The target was a DUF3791 domain-containing protein from Bacteroidaceae, possibly just one domain of the full protein. The site was a mostly helical surface, with hydrophobic side chains lying among polar and acidic ones.

The target sequence was: MDKQIRDIAYFISFCIEQYMNEKGIDENQVISIFSEHNILDYLNEHYEVLHTQSRQWLIAEIDEIINKSKKQ

The starting binder was a 121-residue nanobody: QVQLVESGGGLVQAGGSLRLSCAASGFTDIIITVRWYRQAPGKEREWVAAINLVLDRTYYADSVKGRFTISRDNAKNTVYLQMNSLKPEDTAVYYCNVLSLSSSLEIIFYWGQGTQVTVSA

Computed backbone of the complex, before any changes:
């Protein structure tokens, strides 16, 4: 349990930083976007599948979720 | 029960310094980030700085880069915001915010009550 929670926390942190770097935006902007579009919950809930994916795939998946949310 | 308490605010002359503290208590969660925001009267809340405790990385808004430094003391479960070269436009209530992952795998945001910083000309 303690290791699982640490691994998920690390994965979420990794995704935040990689998204910051890919989009050239700051931490507050990424956290705001991830919160607004439920990305933090998505990364947490689907950790077992998502953490095995490449950086490139993860960024594209996050962008896809954001794009679908905006049409709502 | 989980609490975030900011302290260290006060009245200071322009050019002066203050160190704010954000003390976390009652946490069984993993704290991912600690973030500082500020809000001046009649204005929207503004992000100031953040530290990711998992990656040990710090981030700053452009308006405070080079003047403010965020740091941590794990032994006290406290994050600090060292504010140097203060300007009247830094006057605001400063809030800390915590992003955490609970032992039940929930993403939770916590807010402190705020501490007033007043910078006189």
């Amino acid at each position: 349990m303690d290791k699982q929670i640490r691994d998920i926390a690390y994965f979420i942190s990794f995704c935040i930083e990689q998204y910051m770097n890919e989009k050239g935006i700051d931490e507050n902007q990424v956290i705001s976007i991830f919160s607004e579009h439920n990305i933090l919950d998505y990364l947490n809930e689907h950790y077992e599948v998502l953490h095995t994916q490449s950086r490139q795939w993860l960024i594209a998946e996050i962008d896809e979720i954001i794009n679908k949310s905006k049409k709502q | 029960q989980v609490q975030l308490v900011e302290s260290g605010g006060g009245l200071v002359q322009a050019g002066g310094s203050l160190r704010l503290s954000c003390a976390a208590s009652g946490f069984t969660d993993i704290i991912i980030t600690v973030r500082w925001y500020r809000q001046a009267p009649g204005k929207e809340r503004e992000w100031v700085a953040a530290i990711n405790l998992v990656l040990d990385r710090t981030y700053y808004a452009d308006s405070v880069k080079g003047r403010f430094t965020i740091s941590r003391d794990n032994a006290k479960n406290t994050v600090y915001l060292q504010m140097n070269s203060l300007k009247p436009e830094d006057t605001a209530v400063y809030y800390c915010n915590v992003l955490s992952l609970s032992s039940s795998l929930e993403i939770i945001f916590y807010w402190g009550q705020g501490t007033q910083v007043t910078v006189s000309a």

Every structure and binding outcome here came from computer prediction, and none was measured. Residues were numbered sequentially along each chain, without an antibody numbering scheme. Substitutions were always in the binder, and each variant was compared with the parent sequence, meaning the best design up to that point.

We began with R35F+Y59T+S103T. In CDR1, Arg35 formed a salt bridge with the target's Glu27 and a hydrogen bond with its Asn28. In CDR2, Tyr59 hydrogen-bonded to target Glu17 and lay against Met20 and Glu27, while Ser103 in CDR3 hardly reached the target. The substitutions reduced predicted affinity. Phe35 kept only a contact with target Ile31, and Thr59 merely grazed the surface. Losing polar partners for two glutamates probably contributed.

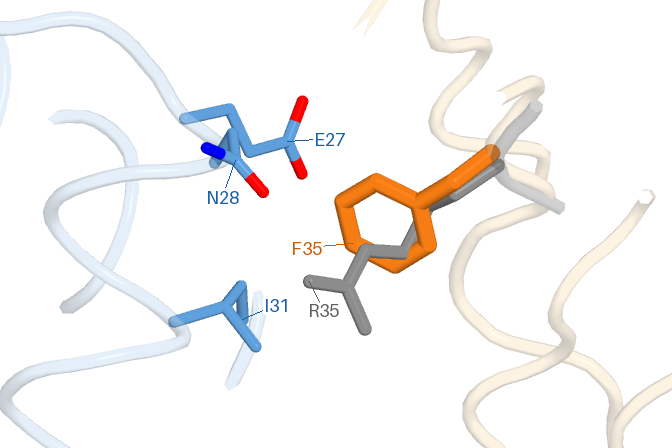
R35F is shown near Glu27, Asn28 and Ile31, with the old side chain gray, the new one orange and target residues blue. Throughout, dashed lines are the polar contacts of just the one model drawn; the discussion ignores those that don't recur across predictions.

Next came L55Q+L101Y+F109M. In CDR2, Leu55 rested on the target's Tyr10, Ser13 and Glu17. In CDR3, Leu101 covered target Ile5, Ile8 and Ala9, and Phe109 covered Ile31, Ser35 and Leu40. The model said this greatly weakened the interface. Gln55 and Tyr101 each made a hydrogen bond, but packing dwindled at positions 55 and 109, and the Arg35 salt bridge disappeared. The new bonds apparently could not compensate.

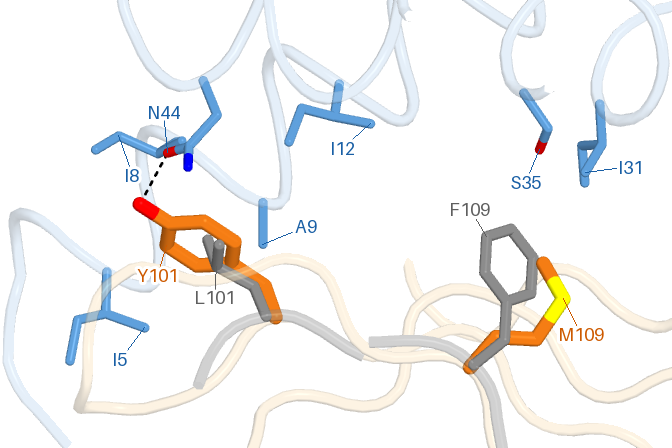
L101Y and F109M are shown with target Ile5, Ile8, Ala9, Ile31, Ser35 and Asn44.

In T33D+S103R+I107F, the first two positions had only skimmed the target, whereas Ile107 in CDR3 sat against its Leu40 and Asn44. There was reason to expect binding to be neither stronger nor weaker. Phe107 reached target Ile12, Ile16, Ile31 and Leu40, but Asp33 put a negative charge near target Glu27. A gain and a penalty may have cancelled.

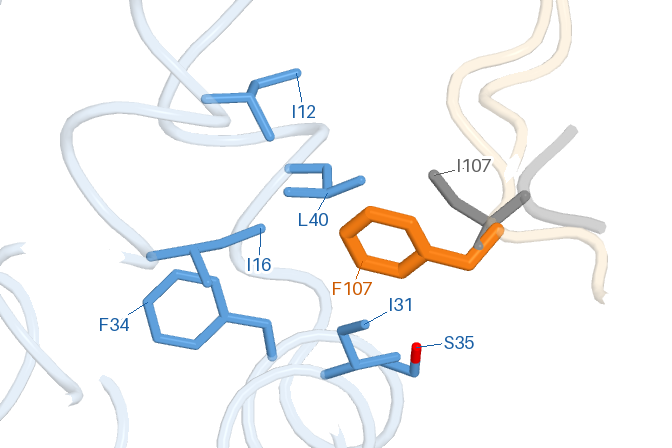
I107F is shown near target Ile12, Ile16, Ile31 and Leu40, with the old binder laid onto the new pose.

L105M changed a CDR3 leucine that touched the target's Ile8 and hydrogen-bonded through its backbone to Asn44. In the model, it looked like neither a better nor a worse binder than the parent sequence. Methionine kept both interactions and added target Gln4 and Ile5, so extra packing alone seemed to buy little here.

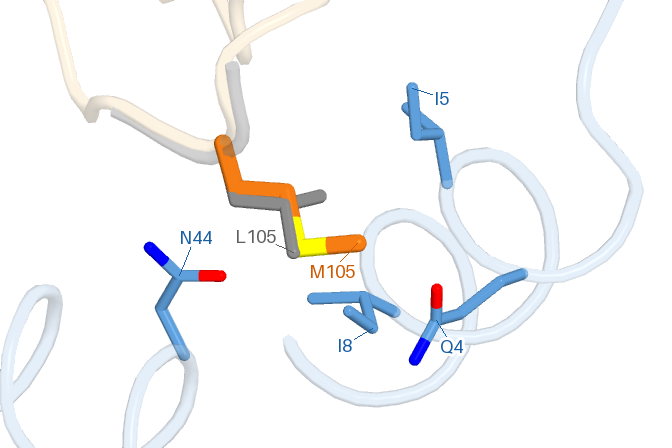
L105M is shown with target Gln4, Ile5, Ile8 and Asn44.

I30R+A50R+L101K replaced three nonpolar residues. Ile30 in CDR1 lay on the target's Ile5 and Arg6, Ala50 in CDR2 touched its Glu27, and Leu101 covered the patch around its Ile8. The predicted effect on binding was strongly unfavorable. No reliable bound arrangement emerged, so there were no new contacts to read. Forcing long, charged side chains into closely packed positions was a plausible cause.

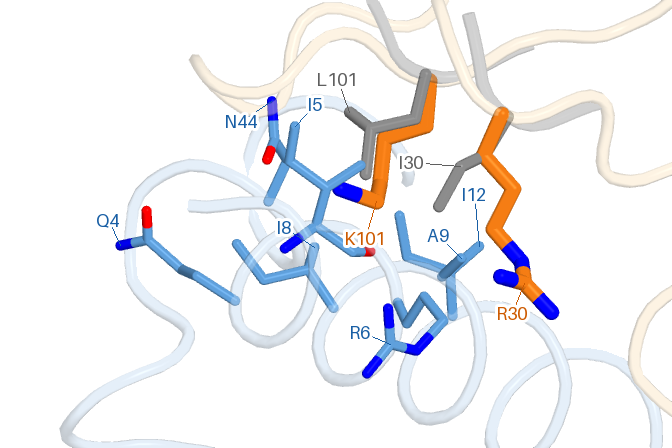
L101K and I30R are shown near target Ile5, Arg6, Ile8 and Ala9, with the variant laid onto the earlier design's pose.

L105R returned to the leucine beside the target's Ile8 and Asn44. This substitution enhanced predicted affinity, and the variant became the parent sequence. Arg105 kept the backbone hydrogen bond, packed against target Ile5, Ile8 and Asn44, added hydrogen bonds to Asn44, and formed a salt bridge with Glu48. Arginine probably suited this spot because its hydrocarbon stem could cover the isoleucines while its charged tip reached polar partners that methionine had not engaged.

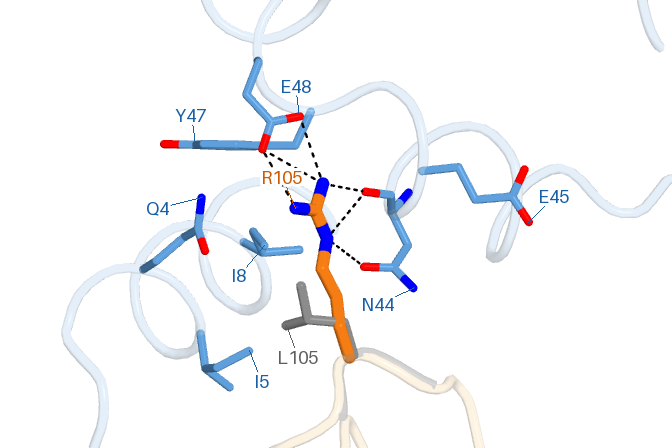
L105R is shown with target Ile5, Ile8, Asn44 and Glu48.

Y59K+L101V+R105E altered that arginine, along with the tyrosine bonded to target Glu17 and the leucine over target Ile5, Ile8 and Ala9. The model said the interface became much weaker. Val101 kept the leucine's partners, but Lys59 lost its hold on Glu17. Glu105 gave up the bridge to target Glu48 and sat near the like charge of Asp2, and the Arg35 salt bridge also vanished. Either end of the interface could have been responsible.

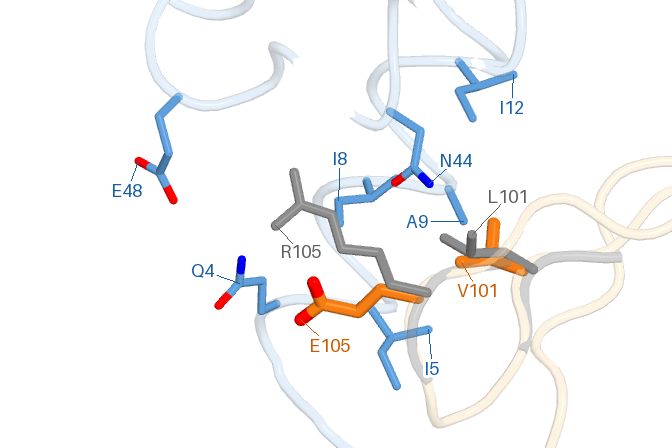
R105E and L101V are shown with target Ile5, Ile8, Ala9, Asn44 and Glu48.

L101W changed only the leucine on the target's Ile5, Ile8 and Ala9. There was reason to expect far weaker binding. Tryptophan gained a hydrogen bond to target Asn44 but left Ala9. The binder's Ile32 also lost Ala9, and its Arg105 lost both isoleucines. The large ring probably crowded its neighbors off the surface.

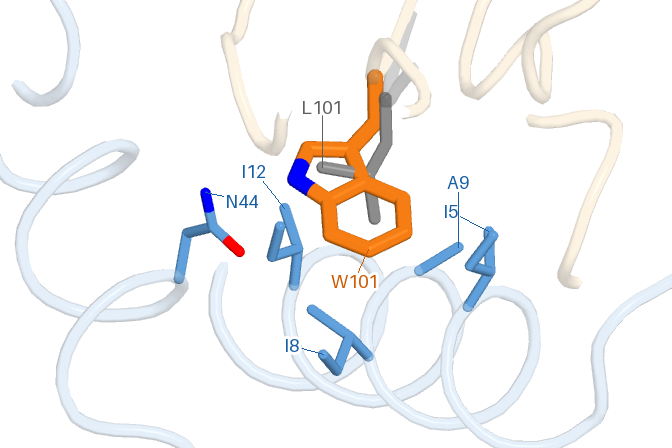
L101W is shown with target Ile5, Ile8, Ala9, Ile12 and Asn44.

Y59N+S102K+F109Y combined changes at the tyrosine bonded to target Glu17, a CDR3 serine that grazed target Ile5, and the phenylalanine on target Ile31, Ser35 and Leu40. The variant looked like a much worse binder in the prediction. Asn59 hydrogen-bonded to target Glu27, but Arg35 lost its salt bridge to that residue. Lys102 stayed peripheral, and Tyr109 retained only faint contacts, perhaps because its hydroxyl fitted poorly on a largely hydrophobic patch.

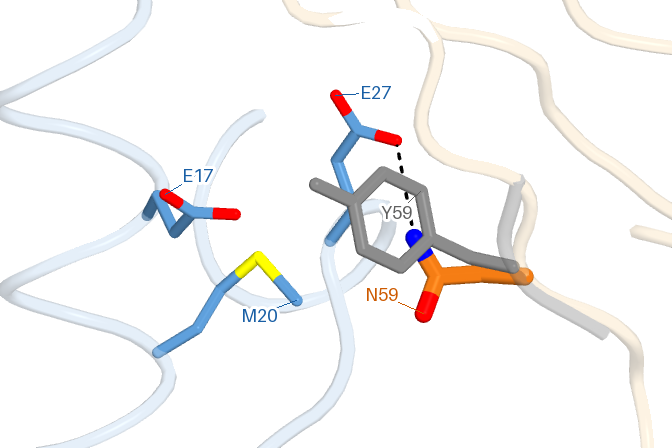
Y59N is shown with target Glu17, Met20 and Glu27.

I30V trimmed an isoleucine that, in this parent sequence, touched the target's Met1, Ile5, Arg6 and Ala9. Its computed effect on binding was essentially nil. Valine kept Ile5 and Ala9, suggesting that the other two contacts mattered little.

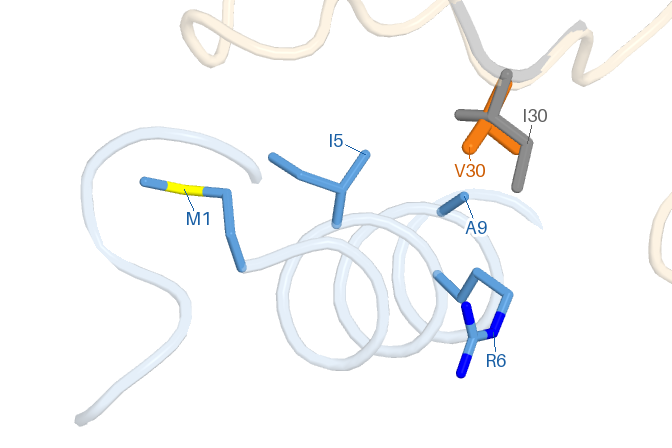
I30V is shown with target Met1, Ile5, Arg6 and Ala9.

Y59K was then tried alone, replacing the tyrosine that spanned the target's Glu17, Met20 and Glu27. It sharply reduced predicted affinity. Despite the acids nearby, lysine formed no salt bridge and only brushed Met20, while the binder's Arg35 and Ala50 both lost target Glu27. The tyrosine therefore seemed to support its neighbors as well as make its own contacts. This substitution could by itself have accounted for the earlier result with Y59K+L101V+R105E.

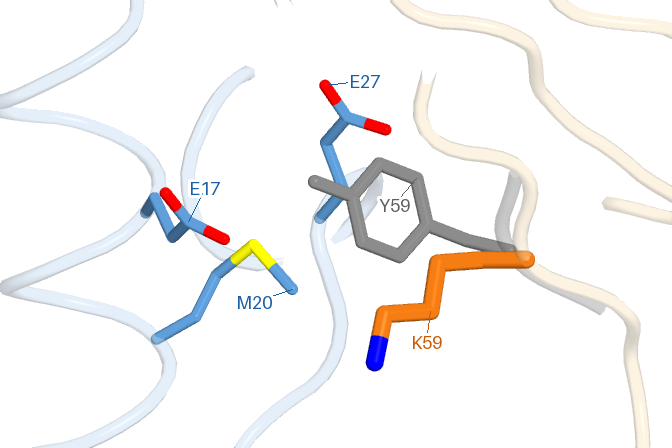
Y59K is shown with target Glu17, Met20 and Glu27.

I30V+N52L+V54L paired the trim at position 30 with two CDR2 changes. Asn52 had hydrogen-bonded to the target's Ser13, and Val54 had rested on its Ala9, Tyr10 and Ser13. The model said the interface strengthened, and all three substitutions were carried forward as the new parent sequence. Leu52 packed against target Ile16 and Glu17, and Leu54 against Ala9 and Tyr10. In CDR1, Ile32 gained target Ile12 and Ser13, and Thr33 hydrogen-bonded to Glu27. Since I30V alone had been neutral, better hydrophobic coverage by CDR2 was the likely reason, although the two leucines were not separated.

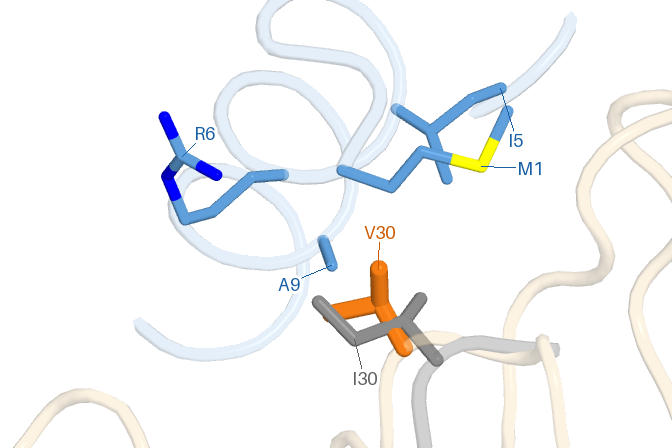
I30V is shown with target Met1, Ile5, Arg6 and Ala9.

L101I swapped the leucine over the target's Ile5, Ile8 and Ala9 for its isomer. There was reason to expect binding to stay about the same. Isoleucine touched the same three residues, so the patch apparently accepted different branching at the same size.

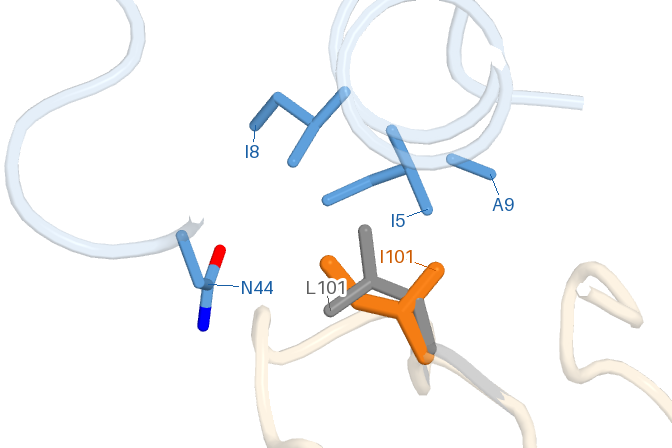
L101I is shown with target Ile5, Ile8, Ala9 and Asn44.

I32P+T33D+L101I repeated that swap and also changed Ile32, which covered the target's Ala9, Ile12 and Ser13, and Thr33, now bonded to its Glu27. The modelled variant looked like a far worse binder than the parent sequence. Pro32 made no lasting contact, Asp33 bonded to target Ser13 but faced the like charge of Glu27, and the binder's Leu52 lost target Ile16. With L101I neutral alone, the CDR1 pair probably did the damage, through lost packing, repulsion or a distorted loop.

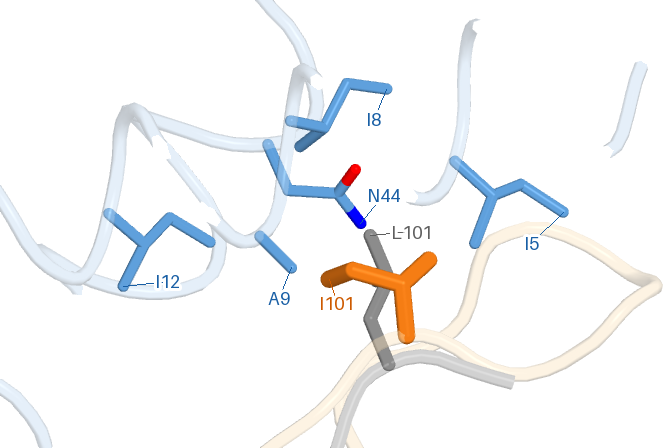
L101I is shown with target Ile5, Ile8, Ala9, Ile12 and Asn44.

I107M replaced the isoleucine against the target's Leu40 and Asn44. The predicted effect on binding was negligible. Methionine kept both partners and reached target Ile12, while the binder's Ile32 lost target Ser13. This position seemed to have room for more than one hydrophobic shape.

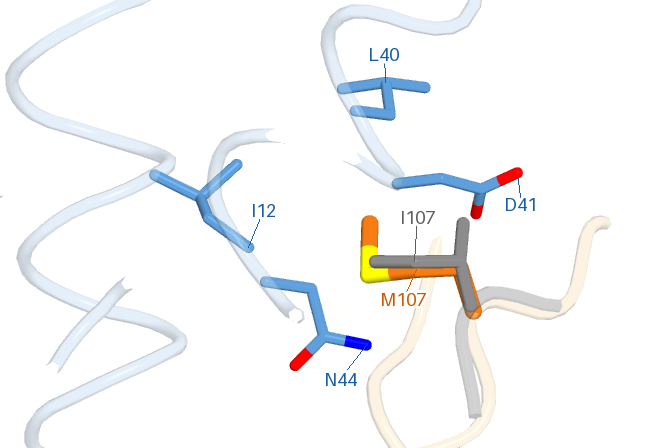
I107M is shown with target Ile12, Leu40, Asp41 and Asn44.

Y59I+L101W+I107T changed that same isoleucine, the leucine on the target's Ile5, Ile8 and Ala9, and the tyrosine on its Glu17 and Met20. These substitutions reduced predicted affinity. Ile59 packed on target Met20 and Glu27 but could not hydrogen-bond to Glu17, and Thr107 kept only Leu40. Both Trp101 and the binder's Val30 lost target Ile5, which again suggested crowding, though no single substitution could be blamed.

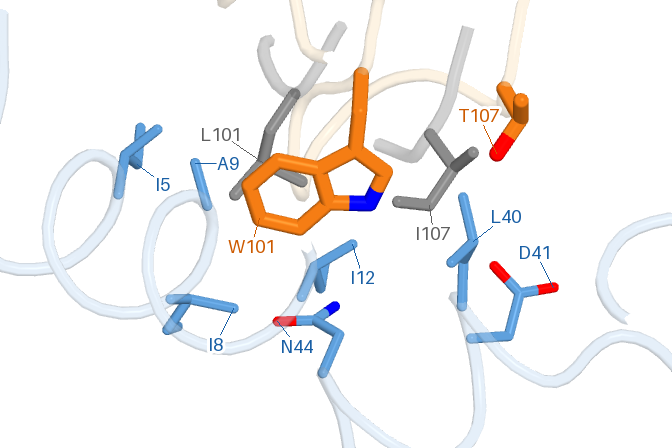
L101W and I107T are shown with target Ile5, Ile8, Ala9, Ile12, Leu40 and Asn44.

L54F+Y59L+R105F replaced the leucine on the target's Ala9 and Tyr10, the tyrosine bonded to its Glu17, and the arginine bridging to its Glu48. The model said the interface weakened. Phe54 added target Arg6, and Phe105 spread over Met1, Gln4, Ile5 and Ile8. However, the Glu48 bridge was gone, and Leu59 held only Met20. Broader packing apparently did not make up for the missing polar interactions.

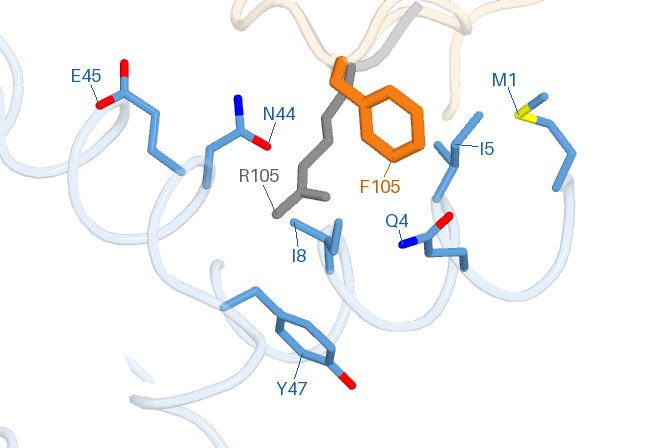
R105F is shown with target Met1, Gln4, Ile5, Ile8 and Asn44.

L52N+L101I+R105L combined the isomer swap with two returns to starting residues, removing the leucine on target Ile16 and Glu17 and the arginine on target Asn44 and Glu48. There was reason to expect much weaker binding. Asn52 regained its bond to target Ser13, but the Ile16 packing, the Glu48 bridge and the bond from binder Thr33 to target Glu27 were lost. This fitted the earlier gains, without showing how much each reversal cost.

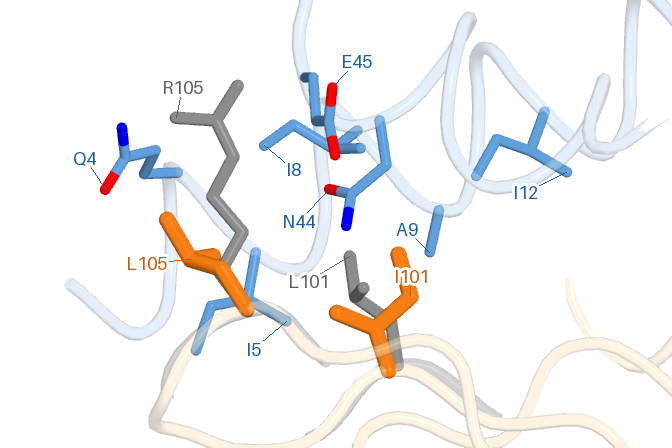
R105L and L101I are shown with target Ile5, Ile8, Ala9, Ile12 and Asn44.

V30I restored isoleucine in place of the valine on the target's Ile5, Arg6 and Ala9. In the prediction, the variant looked no better and no worse than the parent sequence. Its partners were unchanged, again suggesting that either residue served.

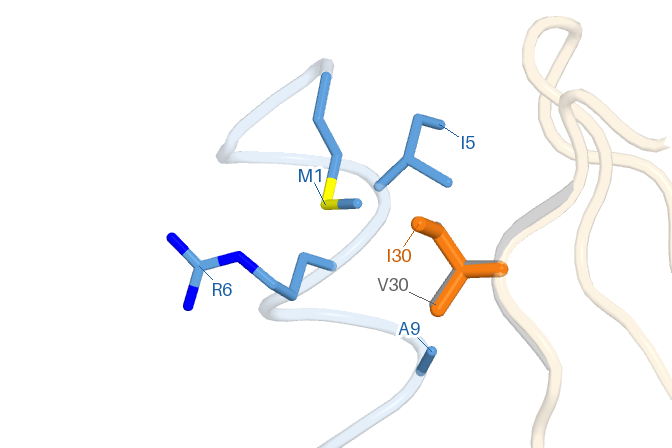
V30I is shown with target Met1, Ile5, Arg6 and Ala9.

The best design overall thus carried I30V+N52L+V54L+L105R. It was predicted to bind far better than the starting nanobody, with a confidently modelled interface.

Its sequence was: QVQLVESGGGLVQAGGSLRLSCAASGFTDVIITVRWYRQAPGKEREWVAAILLLLDRTYYADSVKGRFTISRDNAKNTVYLQMNSLKPEDTAVYYCNVLSLSSSREIIFYWGQGTQVTVSA

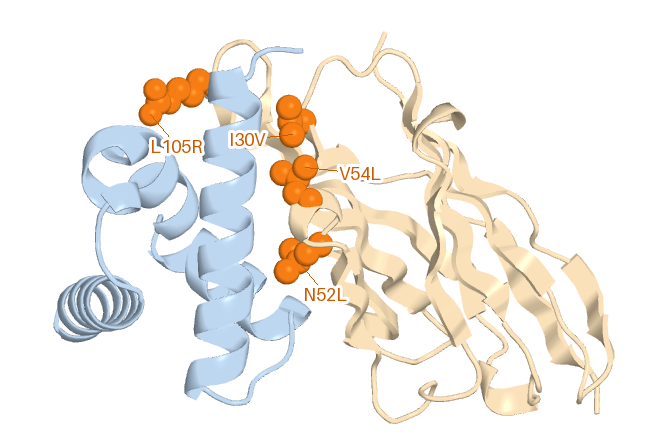
The whole final complex is shown with the target pale blue, the binder pale orange and the side chains that differ from the start as orange spheres.

So what did this target want from a binder? Along the helix running through its Ile5, Ile8, Ala9, Ile12 and Ile16, the predictions favored medium-sized aliphatic side chains: valine or isoleucine at binder position 30, isoleucine at 32, leucines at 52 and 54 taken together, and leucine or isoleucine at 101. Around target Leu40, isoleucine or methionine served at binder position 107, beside a retained Phe109.

The acidic residues called for precisely placed partners. The favored design used Arg105 for target Asn44 and Glu48, Tyr59 and Arg57 for target Glu17, and Arg35 and Thr33 for target Glu27. The clearest things to avoid were tryptophan at binder position 101 and lysine at 59, and every variant that replaced Tyr59 fared worse. Combined substitutions also argued, less directly, against proline at 32, acids near the target's own acids, and charges in closely packed nonpolar positions. Overall, the predictions favored snug hydrophobic packing with the polar anchors kept in place.